User: How can a binder grip a site that mixes charged side chains, hydrophobic patches and exposed loop backbone? The target is an oxidoreductase from Actinomycetes, and the binder is a nanobody.

Target: MTAVDSHAEPKLRWRVARVVHSKPETGSAQTIGLAVPGWGGHLSGQHIDLKLTAEDGYSAQRSYSLSRPADGERIELTVQRIDDGEVSPYLTGLVAGDEIELRGPIGGWFAWRPDEDVRVLLVGGGSGIVPLMAMLRQRVVVGSADFRLVYSVRSPDDVYYAQELERLERECDWLQIALVYTRVAAPQTIRPAGRVRPADLAPKEWVPADGGHVYVCGPTGFVESVTATLIEQGHQPSAIRTERFGPSNERRNDKS

Starting nanobody: EVQLVESGGGLVQPGGSLRLSCAASGFIFGNVLMGWFRQAPGQEREFVAAIDADTGGTDYSDSAEGRFTISRDNAKNTVYLQMNSLKPEDTGVYFCARRNHEQRFSYWDVWGQGTQVTVSS

The predicted pose of the binder on its target:
Amino acid sequence: MTAVDSHAEPKLRWRVARVVHSKPETGSAQTIGLAVPGWGGHLSGQHIDLKLTAEDGYSAQRSYSLSRPADGERIELTVQRIDDGEVSPYLTGLVAGDEIELRGPIGGWFAWRPDEDVRVLLVGGGSGIVPLMAMLRQRVVVGSADFRLVYSVRSPDDVYYAQELERLERECDWLQIALVYTRVAAPQTIRPAGRVRPADLAPKEWVPADGGHVYVCGPTGFVESVTATLIEQGHQPSAIRTERFGPSNERRNDKS
Amino acid sequence: EVQLVESGGGLVQPGGSLRLSCAASGFIFGNVLMGWFRQAPGQEREFVAAIDADTGGTDYSDSAEGRFTISRDNAKNTVYLQMNSLKPEDTGVYFCARRNHEQRFSYWDVWGQGTQVTVSS
Repeated sequence: MTAVDSHAEPKLRWRVARVVHSKPETGSAQTIGLAVPGWGGHLSGQHIDLKLTAEDGYSAQRSYSLSRPADGERIELTVQRIDDGEVSPYLTGLVAGDEIELRGPIGGWFAWRPDEDVRVLLVGGGSGIVPLMAMLRQRVVVGSADFRLVYSVRSPDDVYYAQELERLERECDWLQIALVYTRVAAPQTIRPAGRVRPADLAPKEWVPADGGHVYVCGPTGFVESVTATLIEQGHQPSAIRTERFGPSNERRNDKS
Repeated sequence: EVQLVESGGGLVQPGGSLRLSCAASGFIFGNVLMGWFRQAPGQEREFVAAIDADTGGTDYSDSAEGRFTISRDNAKNTVYLQMNSLKPEDTGVYFCARRNHEQRFSYWDVWGQGTQVTVSS
């Protein structure tokens, strides 16, 4: 039995955070900065739970990935609005000064730790880019790994962090980005629109058996398909870390 | 197959202690929250405690705070609930559960069969 680690045992207590800014990321997604008094930091890839409580006492909780490394007591989320959802319409409507309840950081298996890898392959589908962006942003300031991002989105209008990703690829020789458009390709793109294919995922030299990890995040079907392809390409299952974004239907909370 | 098996329940007098164990198989602890719930006869299951297997972060219900301690041993794929100062109100079937870490929609997706705890003189 592992003894309870002493006085610093972390607690997942609900605490109040204050919105410091909210900005459009796409036509349907908002990036929200939060001030969290007492926040002690987090690993890139971790997430938080948010709780919204109505005046009648009804509450709803959802998990959201952190989009960047902590900046003191500040954290950041990117939230895709689901029009008939319980939580995301509220979150995307928040303005500076509003307060919400959250707890975390949560997780740690799906997290990149600088200096553990020579190469890192990131594969994101849709809003699954969010925790991967935290890893990229952290690499800008620490670490020495080479990164490749494969980012699957429906169309150019759906790309999160588009200007930042373009700038990073231009400025950082350690980063390669492959955007994969599934429905509408960008005008200058030679690749036809379509789902991720084996050729998109990595050249042979990117198989990370030599001290690297693969992080896959997105809808369940995307994660399962990509993971199967990566294994067929020679990636060890133990080197692949996954994080699934479950169904976006927030009203299906009758699960056992 | 993913499976949770509880043990350690029994009959105990008020003020006594019990230690429950939950052995997990079919997955390795990582990117999950593990929890304990309980169900008294004729009532719905209620949350007791949870622990983040990665960070060790814990959460307790009001009735458990200060009396119960959740812990884990990742090498053994096992979660524990140390229950002290037991009261008759703690009587019920205690279930171990795993929280699905799917973003946006998190729910407890795997449950054990439960272990009976009875607190009476």

Reply: It must cover the hydrophobic patches while finding partners for the polar groups it takes out of water. Every structure and change in binding here is computed, not measured. Numbering runs sequentially along each chain, without an antibody scheme.

User: True or false: V32S, in CDR1, changes binding very little.

Reply: False; predicted binding improves, making this mutant the running best. Neither residue contacts the target steadily, but neighboring binder N31 gains packing and a backbone hydrogen bond at target F110, suggesting an indirect effect.

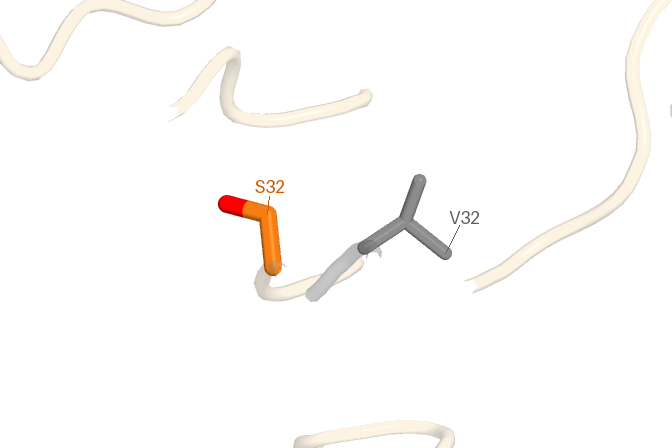
V32S, with the old side chain gray and the new orange; target residues, otherwise blue, are too distant to appear. Here and below, any dashes link polar atoms that lie close in one sampled model; only those that persist from model to model count as bonds in the text.

User: With Q103Y and F105G in CDR3, would the binder hold on more firmly?

Reply: No, less firmly, by prediction. Tyrosine reaches target R244 but gives up glutamine's hydrogen bonds to target T78, S127 and G246. Glycine loses the ring's contact with target P247 through E250, and the binder shifts. Either mutation could be responsible.

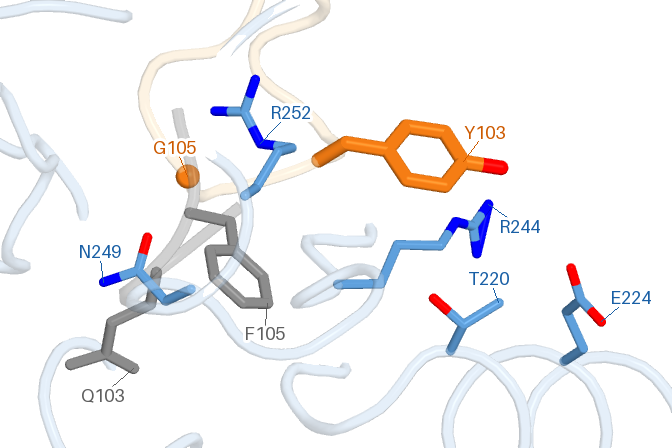
Q103Y and F105G near target R244, N249 and R252, with the old binder overlaid on the new pose.

User: Is binding better after R99Y in CDR3, or not?

Reply: Not. It's predicted to be far worse. Binder R99 forms a salt bridge with target D49, which neutral tyrosine cannot reproduce. That may be why the mutant has no reliable placement.

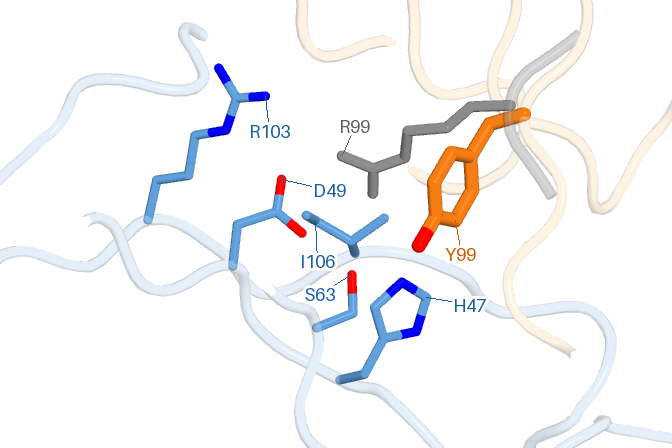
R99Y overlaid on the earlier pose, near target H47, D49 and R103.

User: How should Y107A, in CDR3, rank against the running best?

Reply: Below it in predicted binding. The tyrosine rests against target R252 and hydrogen-bonds to it. Alanine does neither, and the binder shifts, with its N31 losing target F110 and E243.

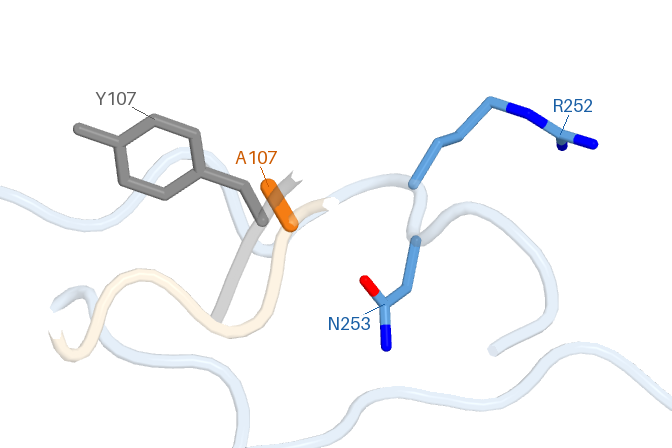
Y107A beside target R252 and N253.

User: True or false: R99D with F105G makes little difference.

Reply: False; predicted binding deteriorates sharply, leaving no dependable pose. Aspartate would put a negative charge near target D49, plausibly turning attraction into repulsion, though the missing phenylalanine may also matter.

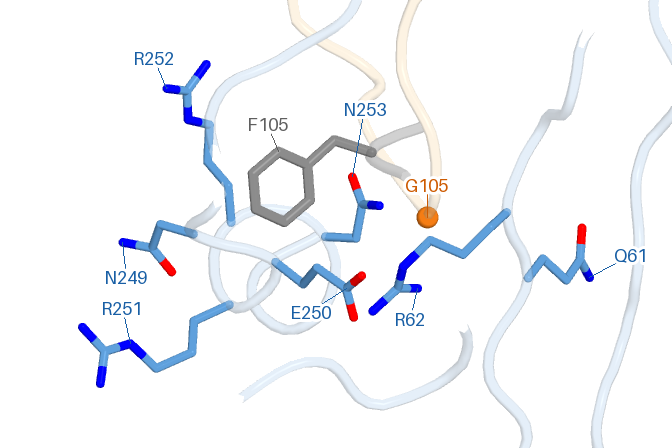
F105G overlaid on the earlier pose, near target R62, N249 and E250.

User: Would G30S, G57L and R104G, one in each CDR, tighten the hold?

Reply: No, the predicted hold is far weaker. The original glycines brush target W109, P10 and L12, while binder R104 hydrogen-bonds to target R62, S63 and G246. The mutant's placement is too uncertain to show which change hurts.

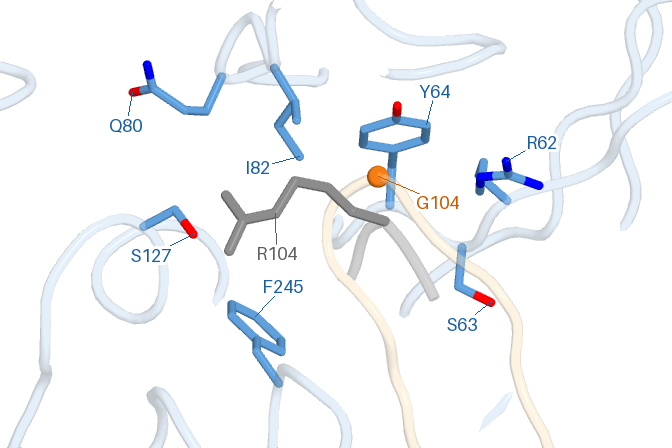
R104G among target R62, S63 and I82.

User: Is binding better after T55V in CDR2?

Reply: No, it's computed to be far worse, without a trustworthy pose. Threonine only grazes target P10, Q46, P105 and G107. Valine is similar in size, so the lost hydroxyl may matter, but the contacts don't explain such a drop.

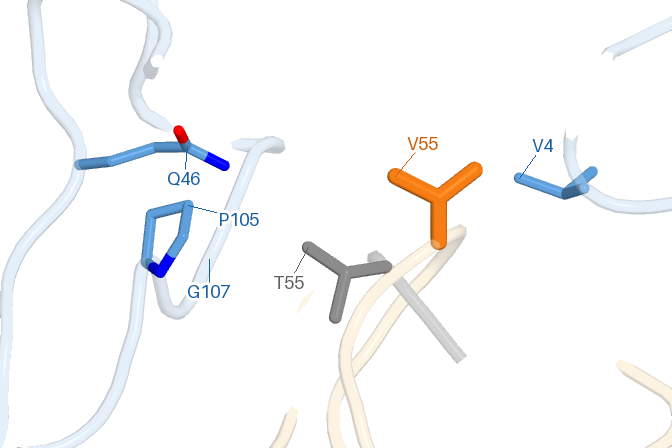
T55V overlaid on the earlier pose, near target Q46, P105 and G107.

User: Where does D54I with Q103R rank?

Reply: Below the running best, as modelled. Isoleucine stays against target G107 and G108 but loses aspartate's hydrogen bonds to that loop. Arginine gains a salt bridge with target E243 while losing glutamine's bonds to target T78, S127 and G246. The new charge pair apparently doesn't cover the combined losses.

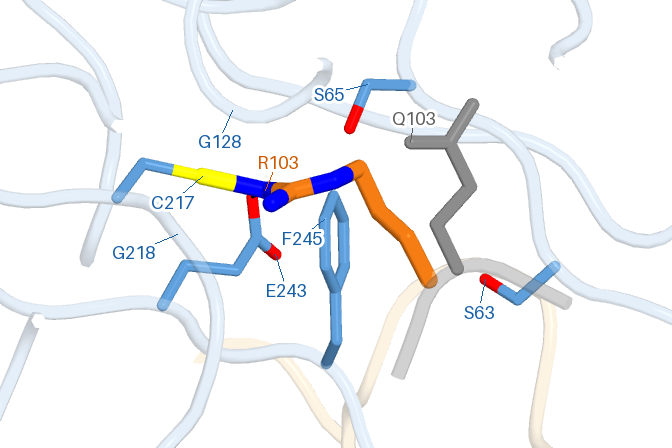
Q103R near target S65, E243 and F245.

User: True or false: D54A, in CDR2, leaves binding much the same.

Reply: False; predicted binding improves, and D54A joins V32S in the running best. Alanine keeps contact with target G107 but drops the hydrogen bonds to G108 and W109. The binder shifts, bringing its H101 against target I106 and G107. Perhaps those bonds don't repay the cost of stripping water from aspartate.

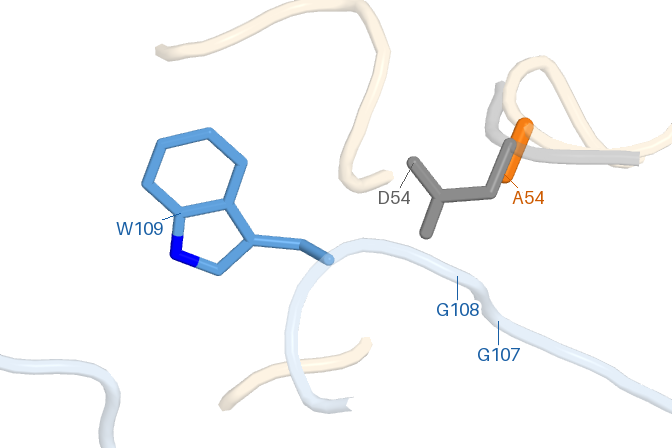
D54A beside target G107, G108 and W109.

User: On this background, would R99Y hold more firmly?

Reply: No, far less firmly in the prediction. Again the salt bridge to target D49 is removed and no credible pose emerges. Arginine seems to suit this spot despite the like charge of nearby target R103.

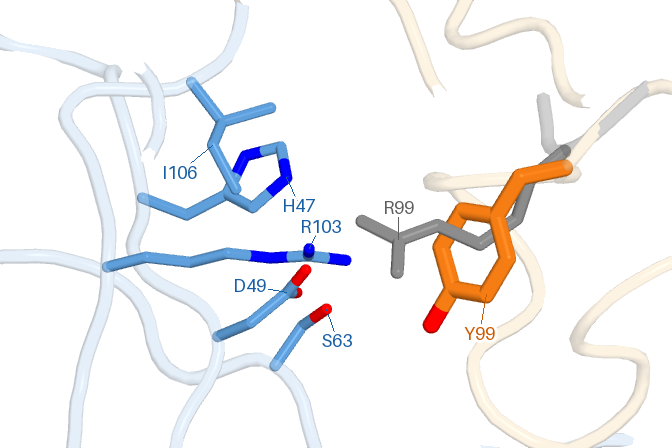
R99Y overlaid on the earlier pose, near target D49, S63 and R103.

User: Is binding better after G56I in CDR2, or not?

Reply: Not. Predicted binding is far worse, and the placement uncertain. Glycine only skims target P10; a branched side chain may crowd that spot or disfavor the loop's backbone shape.

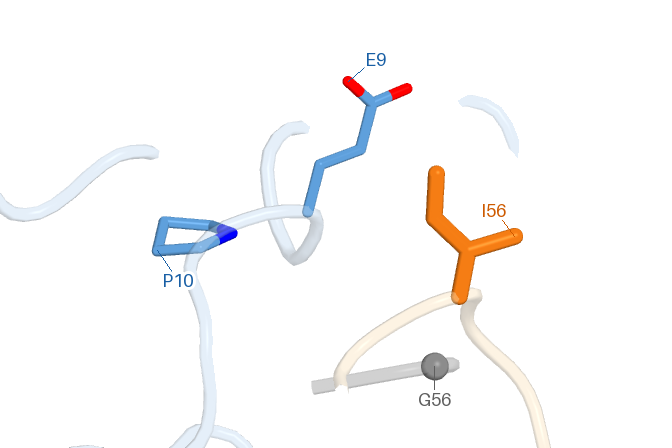
G56I beside target E9 and P10.

User: How should T58Y with D109N rank?

Reply: Below the running best, by prediction. Binder T58 pairs its backbone with those of target P10 and L12, whereas tyrosine keeps only the L12 pairing. Binder position 109 has no stable contact either way, though its lost charge could act indirectly.

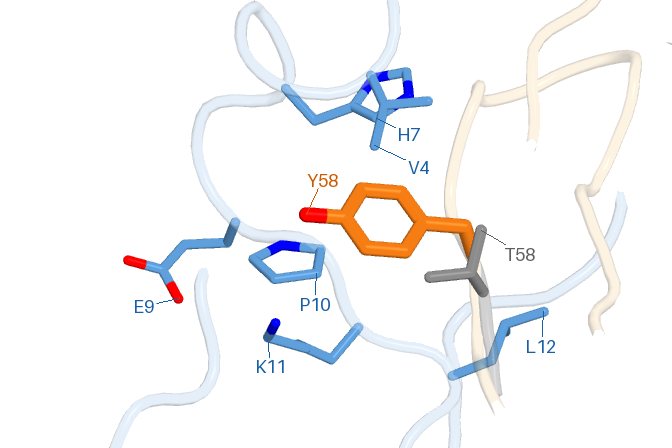
T58Y near target P10, K11 and L12.

User: True or false: F105E with V110Y, both in CDR3, hardly affects binding.

Reply: False; computed binding deteriorates. Glutamate trades packing against target G246 and P247 for a salt bridge with R251, while binder position 110 still lacks a steady partner. The pose shifts and binder H101 leaves target I106 and G107, but neither mutation can be singled out.

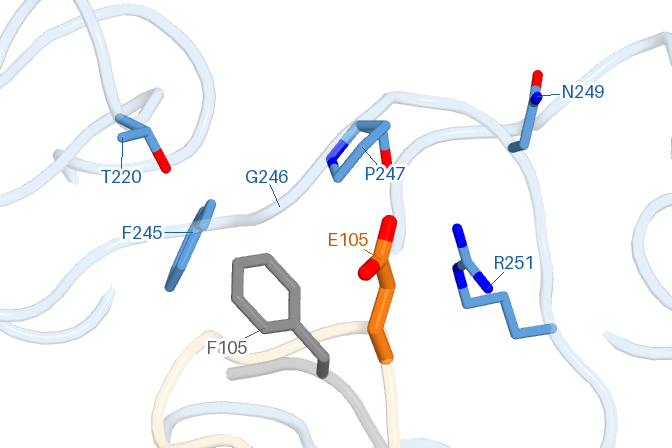
F105E near target G246, P247 and R251.

User: Would G57A, E102P and R104G together give a firmer hold?

Reply: Yes, firmer as predicted, and all three carry forward. Alanine turns a glancing contact with target P10 and L12 into packing. Proline gives up glutamate's bonds to target T242 and R244 and nestles against H47, S63, Y64, E243 and F245. Glycine loses arginine's salt bridge to target E243 but pairs with the S63 backbone. The pose shifts, and the credit belongs to the set.

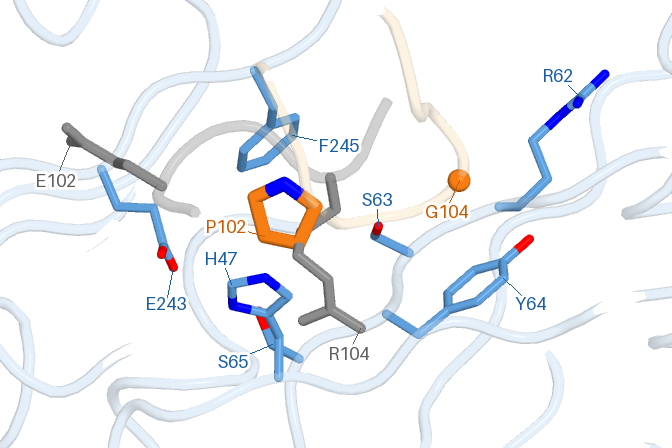
R104G and E102P near target H47, S63 and F245, with the old binder overlaid on the new pose.

User: Is binding better after P102E with F105G?

Reply: Better, yes, in the model, giving a new running best. The restored glutamate keeps contact with target F245 and bonds to the G246 backbone. Glycine loses phenylalanine's backbone pairing with target S63, while binder G30 pairs with target G108 and binder H101 settles against target S63 and Y64. F105G also appears in earlier losing mutants, so its effect may depend on its neighbors.

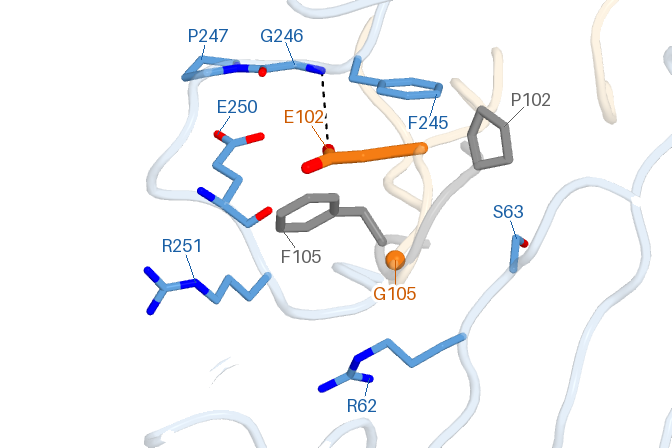
P102E and F105G near target R62, S63, F245 and G246.

User: Where does a mutant with A54Y, R99H and Q103L rank?

Reply: Far below the running best in predicted binding. Tyrosine adds a hydrogen bond to target R113, but histidine loses the salt bridge to target D49. Leucine still touches target S65 and F245, without glutamine's hydrogen bonds to S65 and T78. These polar losses are plausible causes, though none is isolated.

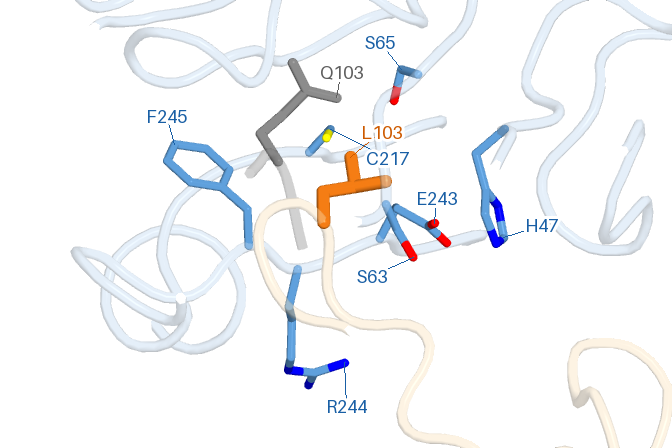
Q103L among target H47, S65, E243 and F245.

User: True or false: D52M, in CDR2, changes binding very little.

Reply: False; predicted binding falls steeply. Methionine keeps contact with target I106 but loses aspartate's hydrogen bond to the G107 backbone. Binder G30 also loses its pairing with target G108 and W109, suggesting that aspartate helps align both CDR1 and CDR2.

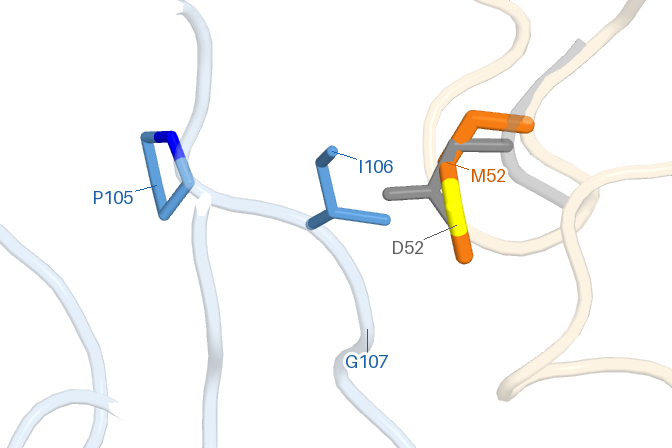
D52M beside target P105, I106 and G107.

User: Which design is best overall?

Reply: The one carrying V32S, D54A, G57A, R104G and F105G, predicted to bind far better than the start: EVQLVESGGGLVQPGGSLRLSCAASGFIFGNSLMGWFRQAPGQEREFVAAIDAATGATDYSDSAEGRFTISRDNAKNTVYLQMNSLKPEDTGVYFCARRNHEQGGSYWDVWGQGTQVTVSS

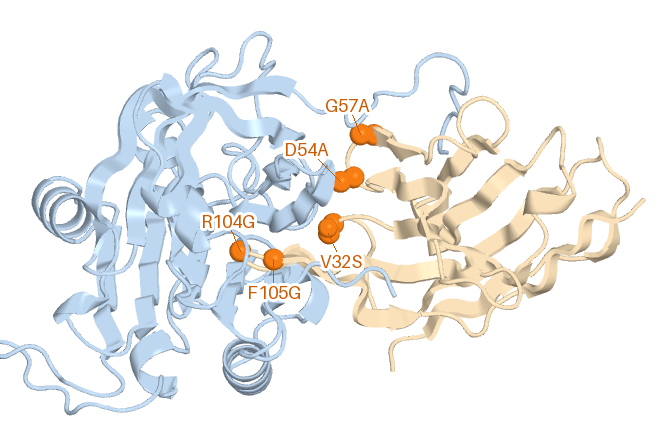
The final complex, with the target pale blue, the binder pale orange and side chains that differ from the start as orange spheres.

User: What does this target want from a binder?

Reply: The predictions favor arginine at binder position 99, facing target D49, and aspartate at 52, bonding to the target G107 backbone. Glutamine at binder position 103 supplies hydrogen bonds to target S65 and T78, although its replacements appear only in combinations. Backbone pairing also carries the interface, joining binder G30 to target G108 and W109, binder T58 to target P10 and L12, and binder G104 to target S63.

Around these anchors, the predictions favor small binder residues: serine at 32, alanine at 54 and, with their accompanying mutations, alanine at 57 and glycine at 104 and 105. They also favor keeping binder T55, G56 and Y107, however modest their contacts look. They disfavor bulk at binder position 56 and sacrificing the polar anchors, and a new salt bridge is no guarantee of a gain.